How does a binder grip a helical surface where greasy side chains lie among charged ones? It has to cover leucine, methionine and alanine while finding acceptable neighbours for the arginine, lysine and aspartates around them, because charges are costly to take out of water. That is the problem posed by this site on a MerR family transcriptional regulator from Eubacteriales, and the binder is a nanobody. All structures and outcomes here are computed rather than measured, so real binding may differ.

Target sequence: MLKIGEFSKLTQVSVRMLPHYDEIGLLKPAETDRLTDYRYYKEEQLPAMCRIKALKDMGFSLADIIRIMQLDGDNAALDDFLESRRAELCATLAETEYRLKLIDIAKKCGNFFDSNSAYAAKYRQCTNQIPPEAFASGGIC

Starting nanobody: QVQLQESGGGLVQAGGSLRLSCAASGNTFETYLMGWYRQAPGKEREFVAAITYKGITYYADSVKGRFTISRDNAKNTVYLQMNSLKPEDTAVYYCASILFRYWGQGTQVTVSS

Predicted complex (target, then binder):
Amino acid sequence: MLKIGEFSKLTQVSVRMLPHYDEIGLLKPAETDRLTDYRYYKEEQLPAMCRIKALKDMGFSLADIIRIMQLDGDNAALDDFLESRRAELCATLAETEYRLKLIDIAKKCGNFFDSNSAYAAKYRQCTNQIPPEAFASGGIC
Amino acid sequence: QVQLQESGGGLVQAGGSLRLSCAASGNTFETYLMGWYRQAPGKEREFVAAITYKGITYYADSVKGRFTISRDNAKNTVYLQMNSLKPEDTAVYYCASILFRYWGQGTQVTVSS
């Protein structure tokens, strides 16, 4: 049995974060002392924590990670969940690429906030030349 | 499906060294968290080491300071450098895609006294 400080070093997860993971149901201690409420962990929990940290590093929310860990062992359900999250990220990527193109156009068309009366006509002419394929996502999706 | 091929196992004297290799097929997500497990005769398979795609490493206490896990992302290959080997390290070593719990066929490591 490992005390919270020992498990924190083994997993590279802060001593503050481990109680939080217990509270939200992400990773439970192996044992909690009934008298003191102290948390004890087992080294055998290291792979589970490695999975949690890898998923967090990949950008999943703690709520998503809880769901992923609950679906472990049900490969079809896990695959469906991960594909749904992939589709959400692809949509975000497409939106971000679109916004980057708009910024690039603003830079080409000169000062967007120019008070000149010709500004609106110049901006419309510049933006009308954007090819439709400029709004397509990259090759990832 | 990720495919995993281990190599580099064999017989070595106590105090010696071996380097295991694992060639992986799969996308970055499938190989994001890679590592090694081992199973000695009559024992449960146990965690040895893990490495993320970004190079963050984790070790079981029994191997910390003696084993080094590394990866070459361009080759999609994971390595386990095993130094100061002990008879207790004798096991079948399995490369793993830890997020999805896929294992290779395993490679035998035997450490003689």

Numbering runs sequentially along each chain and follows no antibody scheme. Each step makes substitutions in the template, meaning the best design so far.

## Step 1: Y32F

In CDR1, the binder's Y32 rests on the target's A54 and M58 and hydrogen bonds to its D57. Y32F versus the template: predicted weaker.

Phenylalanine touches all three residues but cannot make the hydrogen bond. That loss probably matters in this setting, even though new bonds form elsewhere.

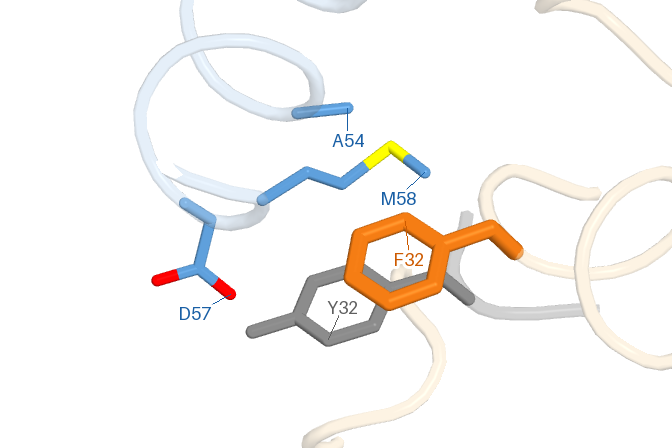
Y32F beside target A54, D57 and M58, with the old side chain gray, the new one orange and target residues blue. Each close-up shows one of several predicted models, with close polar atoms joined by dashes; the discussion ignores those that don't recur across predictions.

## Step 2: R101L

The binder's R101, in CDR3, forms a salt bridge with target D72 while lying against another positive residue, target R51. The predicted outcome of R101L is a greatly destabilized complex.

Leucine only grazes target R51 and G73. It removes the like-charge pairing, but here it apparently supplies too little contact to replace the salt bridge.

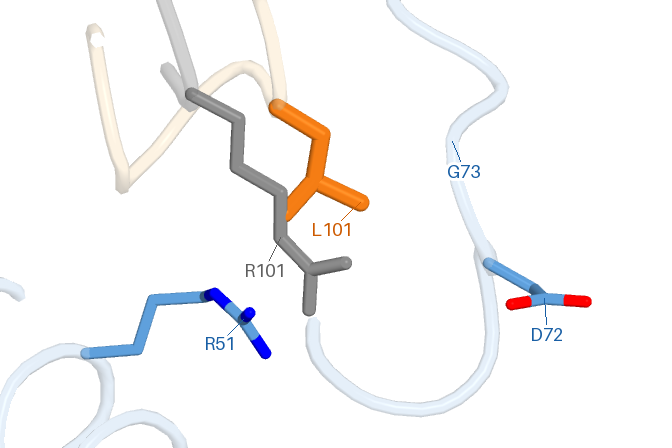
R101L with target R51, D72 and G73.

## Step 3: L33I

L33 of CDR1 sits against the target's C50, R51 and A54. For L33I, predicted binding is much lower.

Isoleucine keeps target C50 and A54 but loses R51. Since the two side chains are isomers, the likely cause is shape: isoleucine branches closer to the backbone.

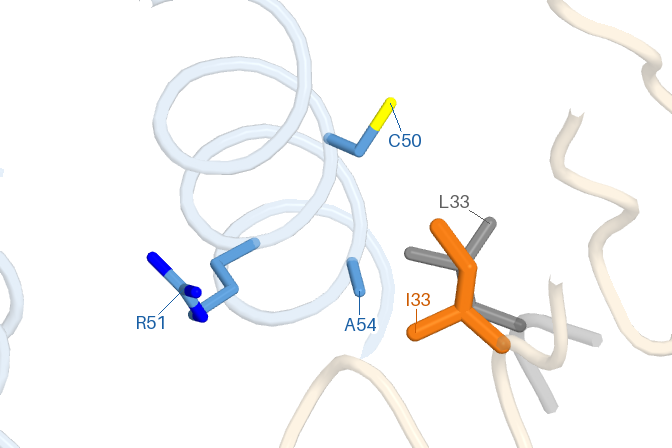
L33I with target C50, R51 and A54.

## Step 4: L99Y

L99 of CDR3 contacts the target's R51 and L55. In this binder, L99Y is expected to reduce binding sharply.

No reliable arrangement of the complex emerges, so there are no new contacts to interpret. A rigid ring with a polar tip may suit this largely nonpolar spot poorly.

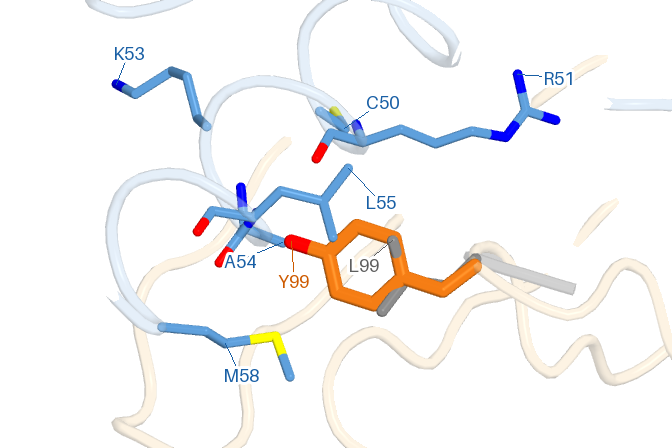
L99Y laid onto the template's pose, near target R51, A54, L55 and M58.

## Step 5: L33Y

Tyrosine now replaces the binder's L33, the leucine that meets target C50, R51 and A54. L33Y versus the template: predicted far weaker.

The nanobody cannot be placed with any certainty. A plausible reading is that the ring needs more room than the target helix allows.

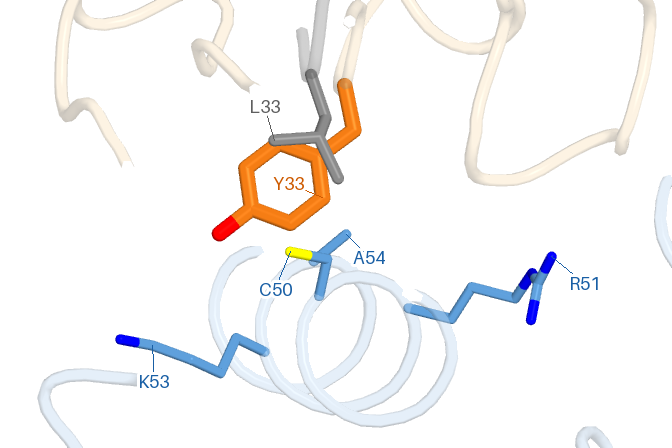
L33Y with target C50, R51, K53 and A54.

## Step 6: L33F

This substitution puts a ring without a hydroxyl in place of the same leucine, opposite target C50, R51 and A54. The computed outcome of L33F is a much less stable complex.

Again the binding geometry is uncertain. Tyrosine's hydroxyl is therefore unlikely to be the whole problem, and the ring's bulk or shape is the better suspect.

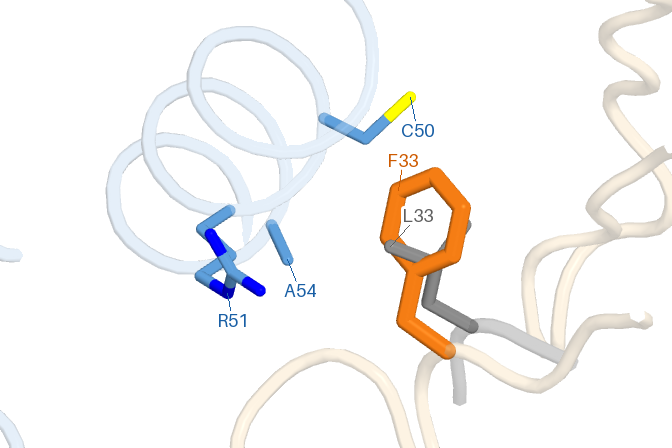
L33F with target C50, R51 and A54.

## Step 7: R101E

R101E reverses the charge of the binder residue that pairs with target D72 and lies beside target R51. For R101E, modelled binding is far lower.

No dependable complex results. Glutamate could in principle attract the target's arginine, but it would also face the aspartate, and that repulsion may prevail.

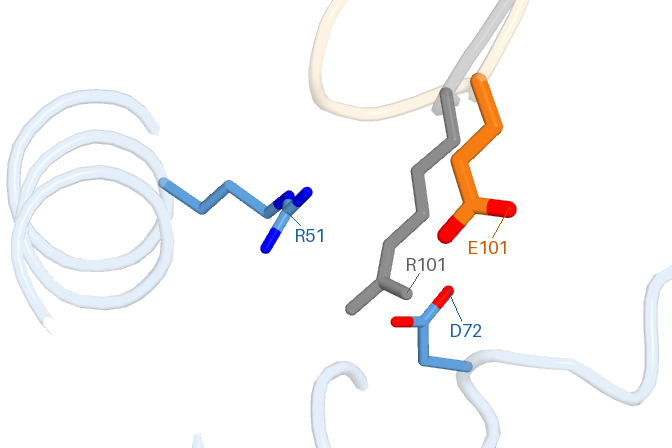
R101E laid onto the template's pose, with target R51 and D72.

## Step 8: L99E

Here an acid replaces the binder's L99, which leans on target R51 and L55. In this binder, L99E greatly reduces predicted binding.

The nanobody's position is left unresolved. Burying a carboxylate beside a leucine probably costs more than a nearby arginine can repay.

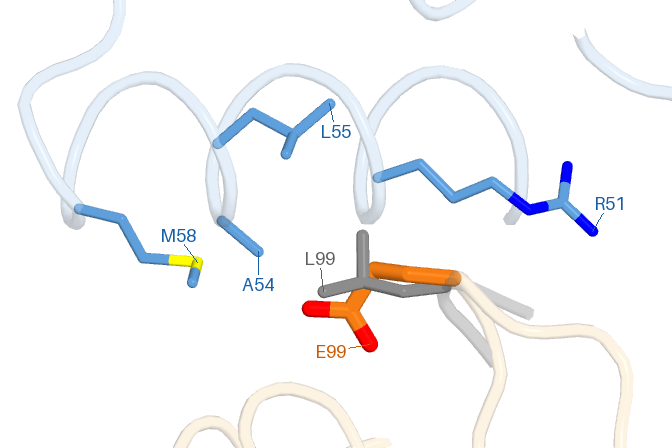
L99E laid onto the template's pose, with target R51, A54, L55 and M58.

## Step 9: L33W/I98D/L99W/R101N

All four original binder residues touch target R51. I98, in CDR3, also holds it through a backbone hydrogen bond, and R101 pairs with target D72. L33W/I98D/L99W/R101N versus the template: predicted far weaker.

There is no trustworthy structure, and no single substitution can be blamed. The result is at least consistent with the earlier trouble from rings at binder position 33.

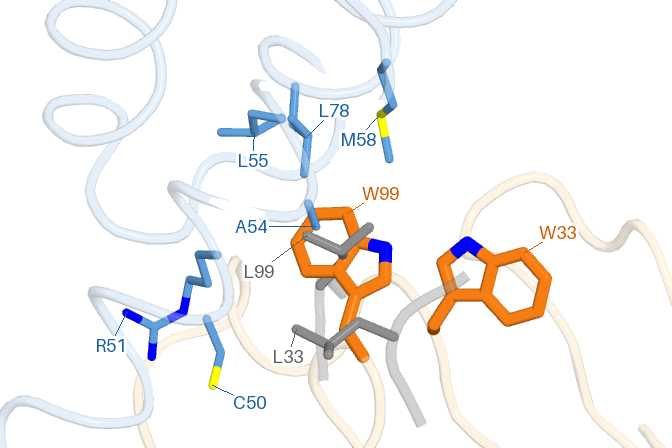
L99W and L33W with target C50, R51, A54, L55, M58 and L78.

## Step 10: Y58W

Y58, in CDR2, lies against the target's Q12, C50 and K53. The predicted outcome of Y58W is a more stable complex, and this variant becomes the template.

Tryptophan retains target C50 and K53, trades Q12 for T11 and L46, and hydrogen bonds to the backbone of T11. Its broader ring and NH donor seem well matched to this patch. Elsewhere, binder Y102 gains a hydrogen bond to target N75, while binder Y32 and K54 lose their polar links to target D57. The gains apparently outweigh those losses.

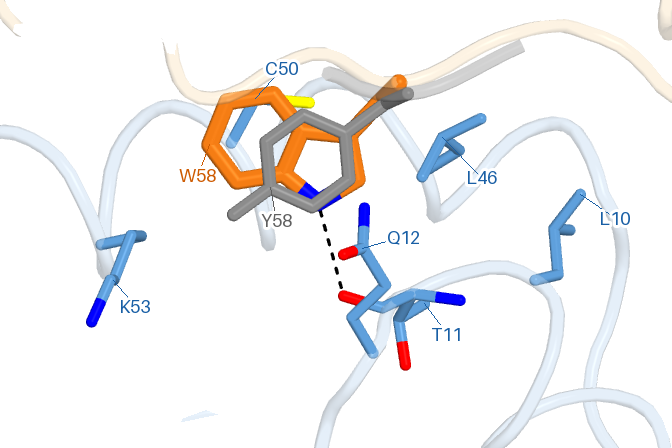
Y58W with target L10, T11, Q12, L46, C50 and K53.

## Step 11: R101L

In the template carrying W58, the binder's R101 still bridges to target D72 and touches target R51. For R101L, expected binding is much lower.

Leucine merely brushes target G73. As in step 2, the salt bridge seems to be given up for almost nothing.

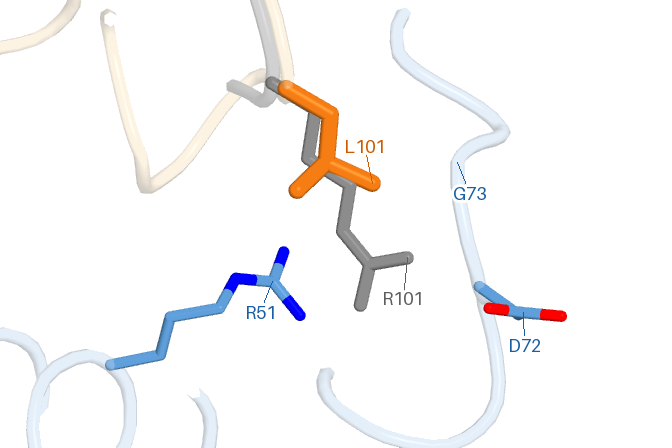
R101L beside target R51, D72 and G73.

## Step 12: L99W

Tryptophan replaces the binder's L99 against target R51 and L55, this time as the only substitution. In this binder, L99W is predicted to reduce binding.

The ring keeps both contacts and reaches target I68 and M69, while binder Y102 loses its bond to target N75. Fitting the ring may disturb the rest of CDR3, though the contacts do not settle this. Touching more residues does not guarantee a better design.

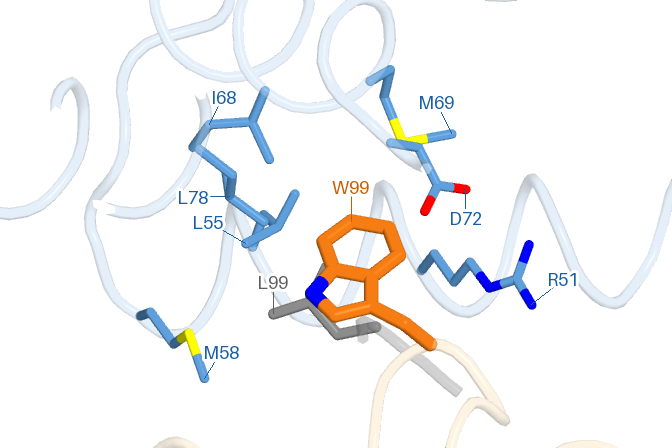
L99W with target R51, L55, I68 and M69 among the surrounding residues.

## Step 13: I56V/Y59F/I98F/R101N

In CDR2, I56 only skims target D57, and Y59 skims target L10 and L46. In CDR3, I98 holds target R51 and R101 pairs with target D72. I56V/Y59F/I98F/R101N versus the template: computed to be far weaker.

The nanobody docks differently. Its F98 lies on target L46 and P47, V56 and N101 make only glancing contact, and F59 has no lasting partner. Losing the CDR3 anchors may explain the shift, but the four effects cannot be separated.

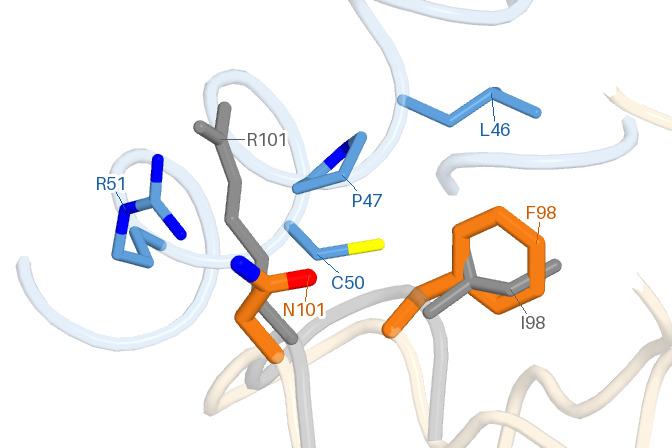
I98F and R101N, with the old binder laid onto the new pose, near target L46, P47, C50 and R51.

## Step 14: K54N/L99S/F100W/R101G

K54 of CDR2 hardly reaches target D57 in this template. In CDR3, L99 meets target R51 and L55, F100 covers target N75, L78 and L82, and R101 bridges to target D72. The predicted outcome of K54N/L99S/F100W/R101G is severe destabilization.

No convincing placement is found. Removing a nonpolar contact and a salt bridge while enlarging the residue between them may be too much for one loop.

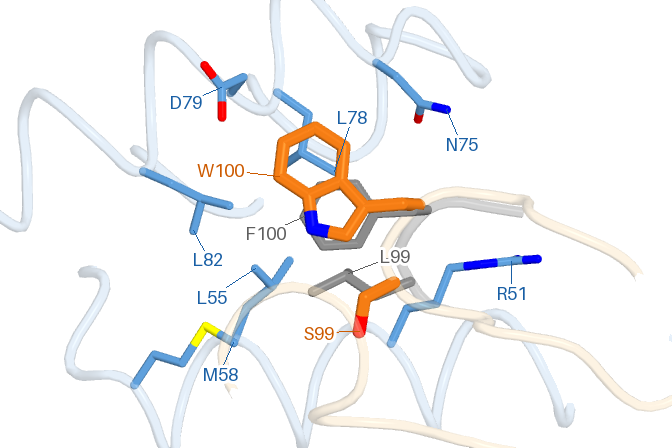
F100W and L99S laid onto the template's pose, near target R51, L55, N75, L78 and L82.

## Step 15: F100Y

The binder's F100 rests on target N75, L78 and L82, with a backbone hydrogen bond to N75. For F100Y, predicted binding is higher, so Y100 joins W58 in the template.

Tyrosine keeps target N75 and L78 and now touches and hydrogen bonds to D79. The hydroxyl probably helps because an acceptor lies at the edge of this nonpolar patch. Binder Y32 and K54 also regain their polar links to target D57.

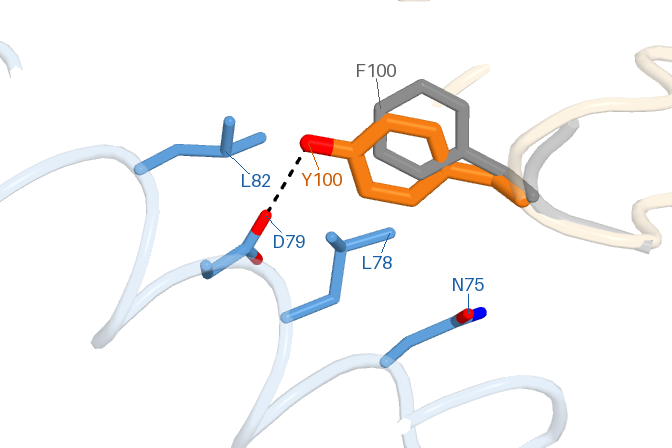
F100Y with target N75, L78, D79 and L82.

## Step 16: T28S/Y32I/K54Y/R101L

T28 of CDR1 has no stable contact with the target. Binder Y32 touches target A54 and M58 and bonds to D57, while binder K54 and R101 form salt bridges with target D57 and D72, respectively. In this binder, T28S/Y32I/K54Y/R101L boosts predicted binding, and all four substitutions are kept.

On the binder, S28 remains free, I32 touches target M58, and Y54 lies against target D57 and hydrogen bonds to it. L101 now settles against target R51 and D72. Binder L99 trades its packing against target R51 for a backbone hydrogen bond, F29 exchanges target M58 for E83, and Y100 loses its backbone bond to target N75.

R101L alone is strongly unfavorable in steps 2 and 11, so context evidently matters. Perhaps the other changes, Y100 included, let leucine sit close enough to be useful without arginine's repulsion. None of the four can be credited individually.

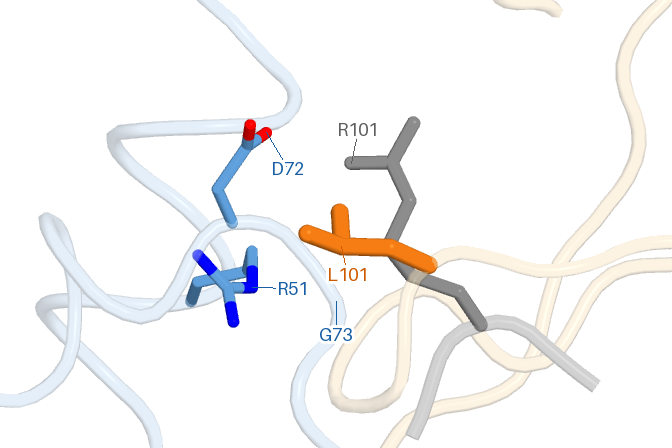
R101L near target R51, D72 and G73.

## The resulting design

The best design overall carries T28S/Y32I/K54Y/Y58W/F100Y/R101L. It is predicted to bind far better than the starting nanobody, and its modelled interface is well defined.

Final sequence: QVQLQESGGGLVQAGGSLRLSCAASGNSFETILMGWYRQAPGKEREFVAAITYYGITWYADSVKGRFTISRDNAKNTVYLQMNSLKPEDTAVYYCASILYLYWGQGTQVTVSS

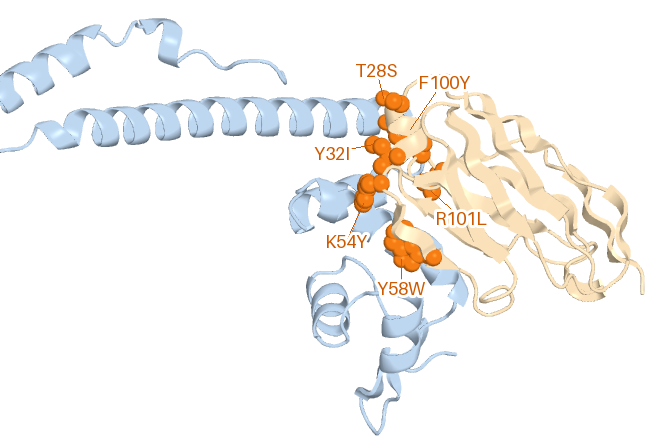
The whole final complex, with the target pale blue, the binder pale orange and side chains that differ from the start as orange spheres.

## What this target wants

At the centre of the interface, the predictions favor leucine at binder positions 33 and 99, against the target helix bearing C50, R51 and L55. To either side they favor aromatic residues that donate a hydrogen bond: tryptophan at 58 for the backbone of target T11, and tyrosine at 100 for target D79. Binder F29, Y37 and F47 add packing, and T57, D61 and I98 add backbone hydrogen bonds, although none of these is tested alone.

Target D57 has a polar partner in the best design, binder Y54, but that residue and I32 are supported only as part of a group. At binder position 101, the predictions favor arginine paired with target D72 over the single replacements tried, and accept leucine only in the final combination.

They disfavor isoleucine or rings at binder position 33, rings or an acid at 99, and an acid at 101. More bulk, or a charge opposite to that of target R51, is not enough to improve predicted binding at this site.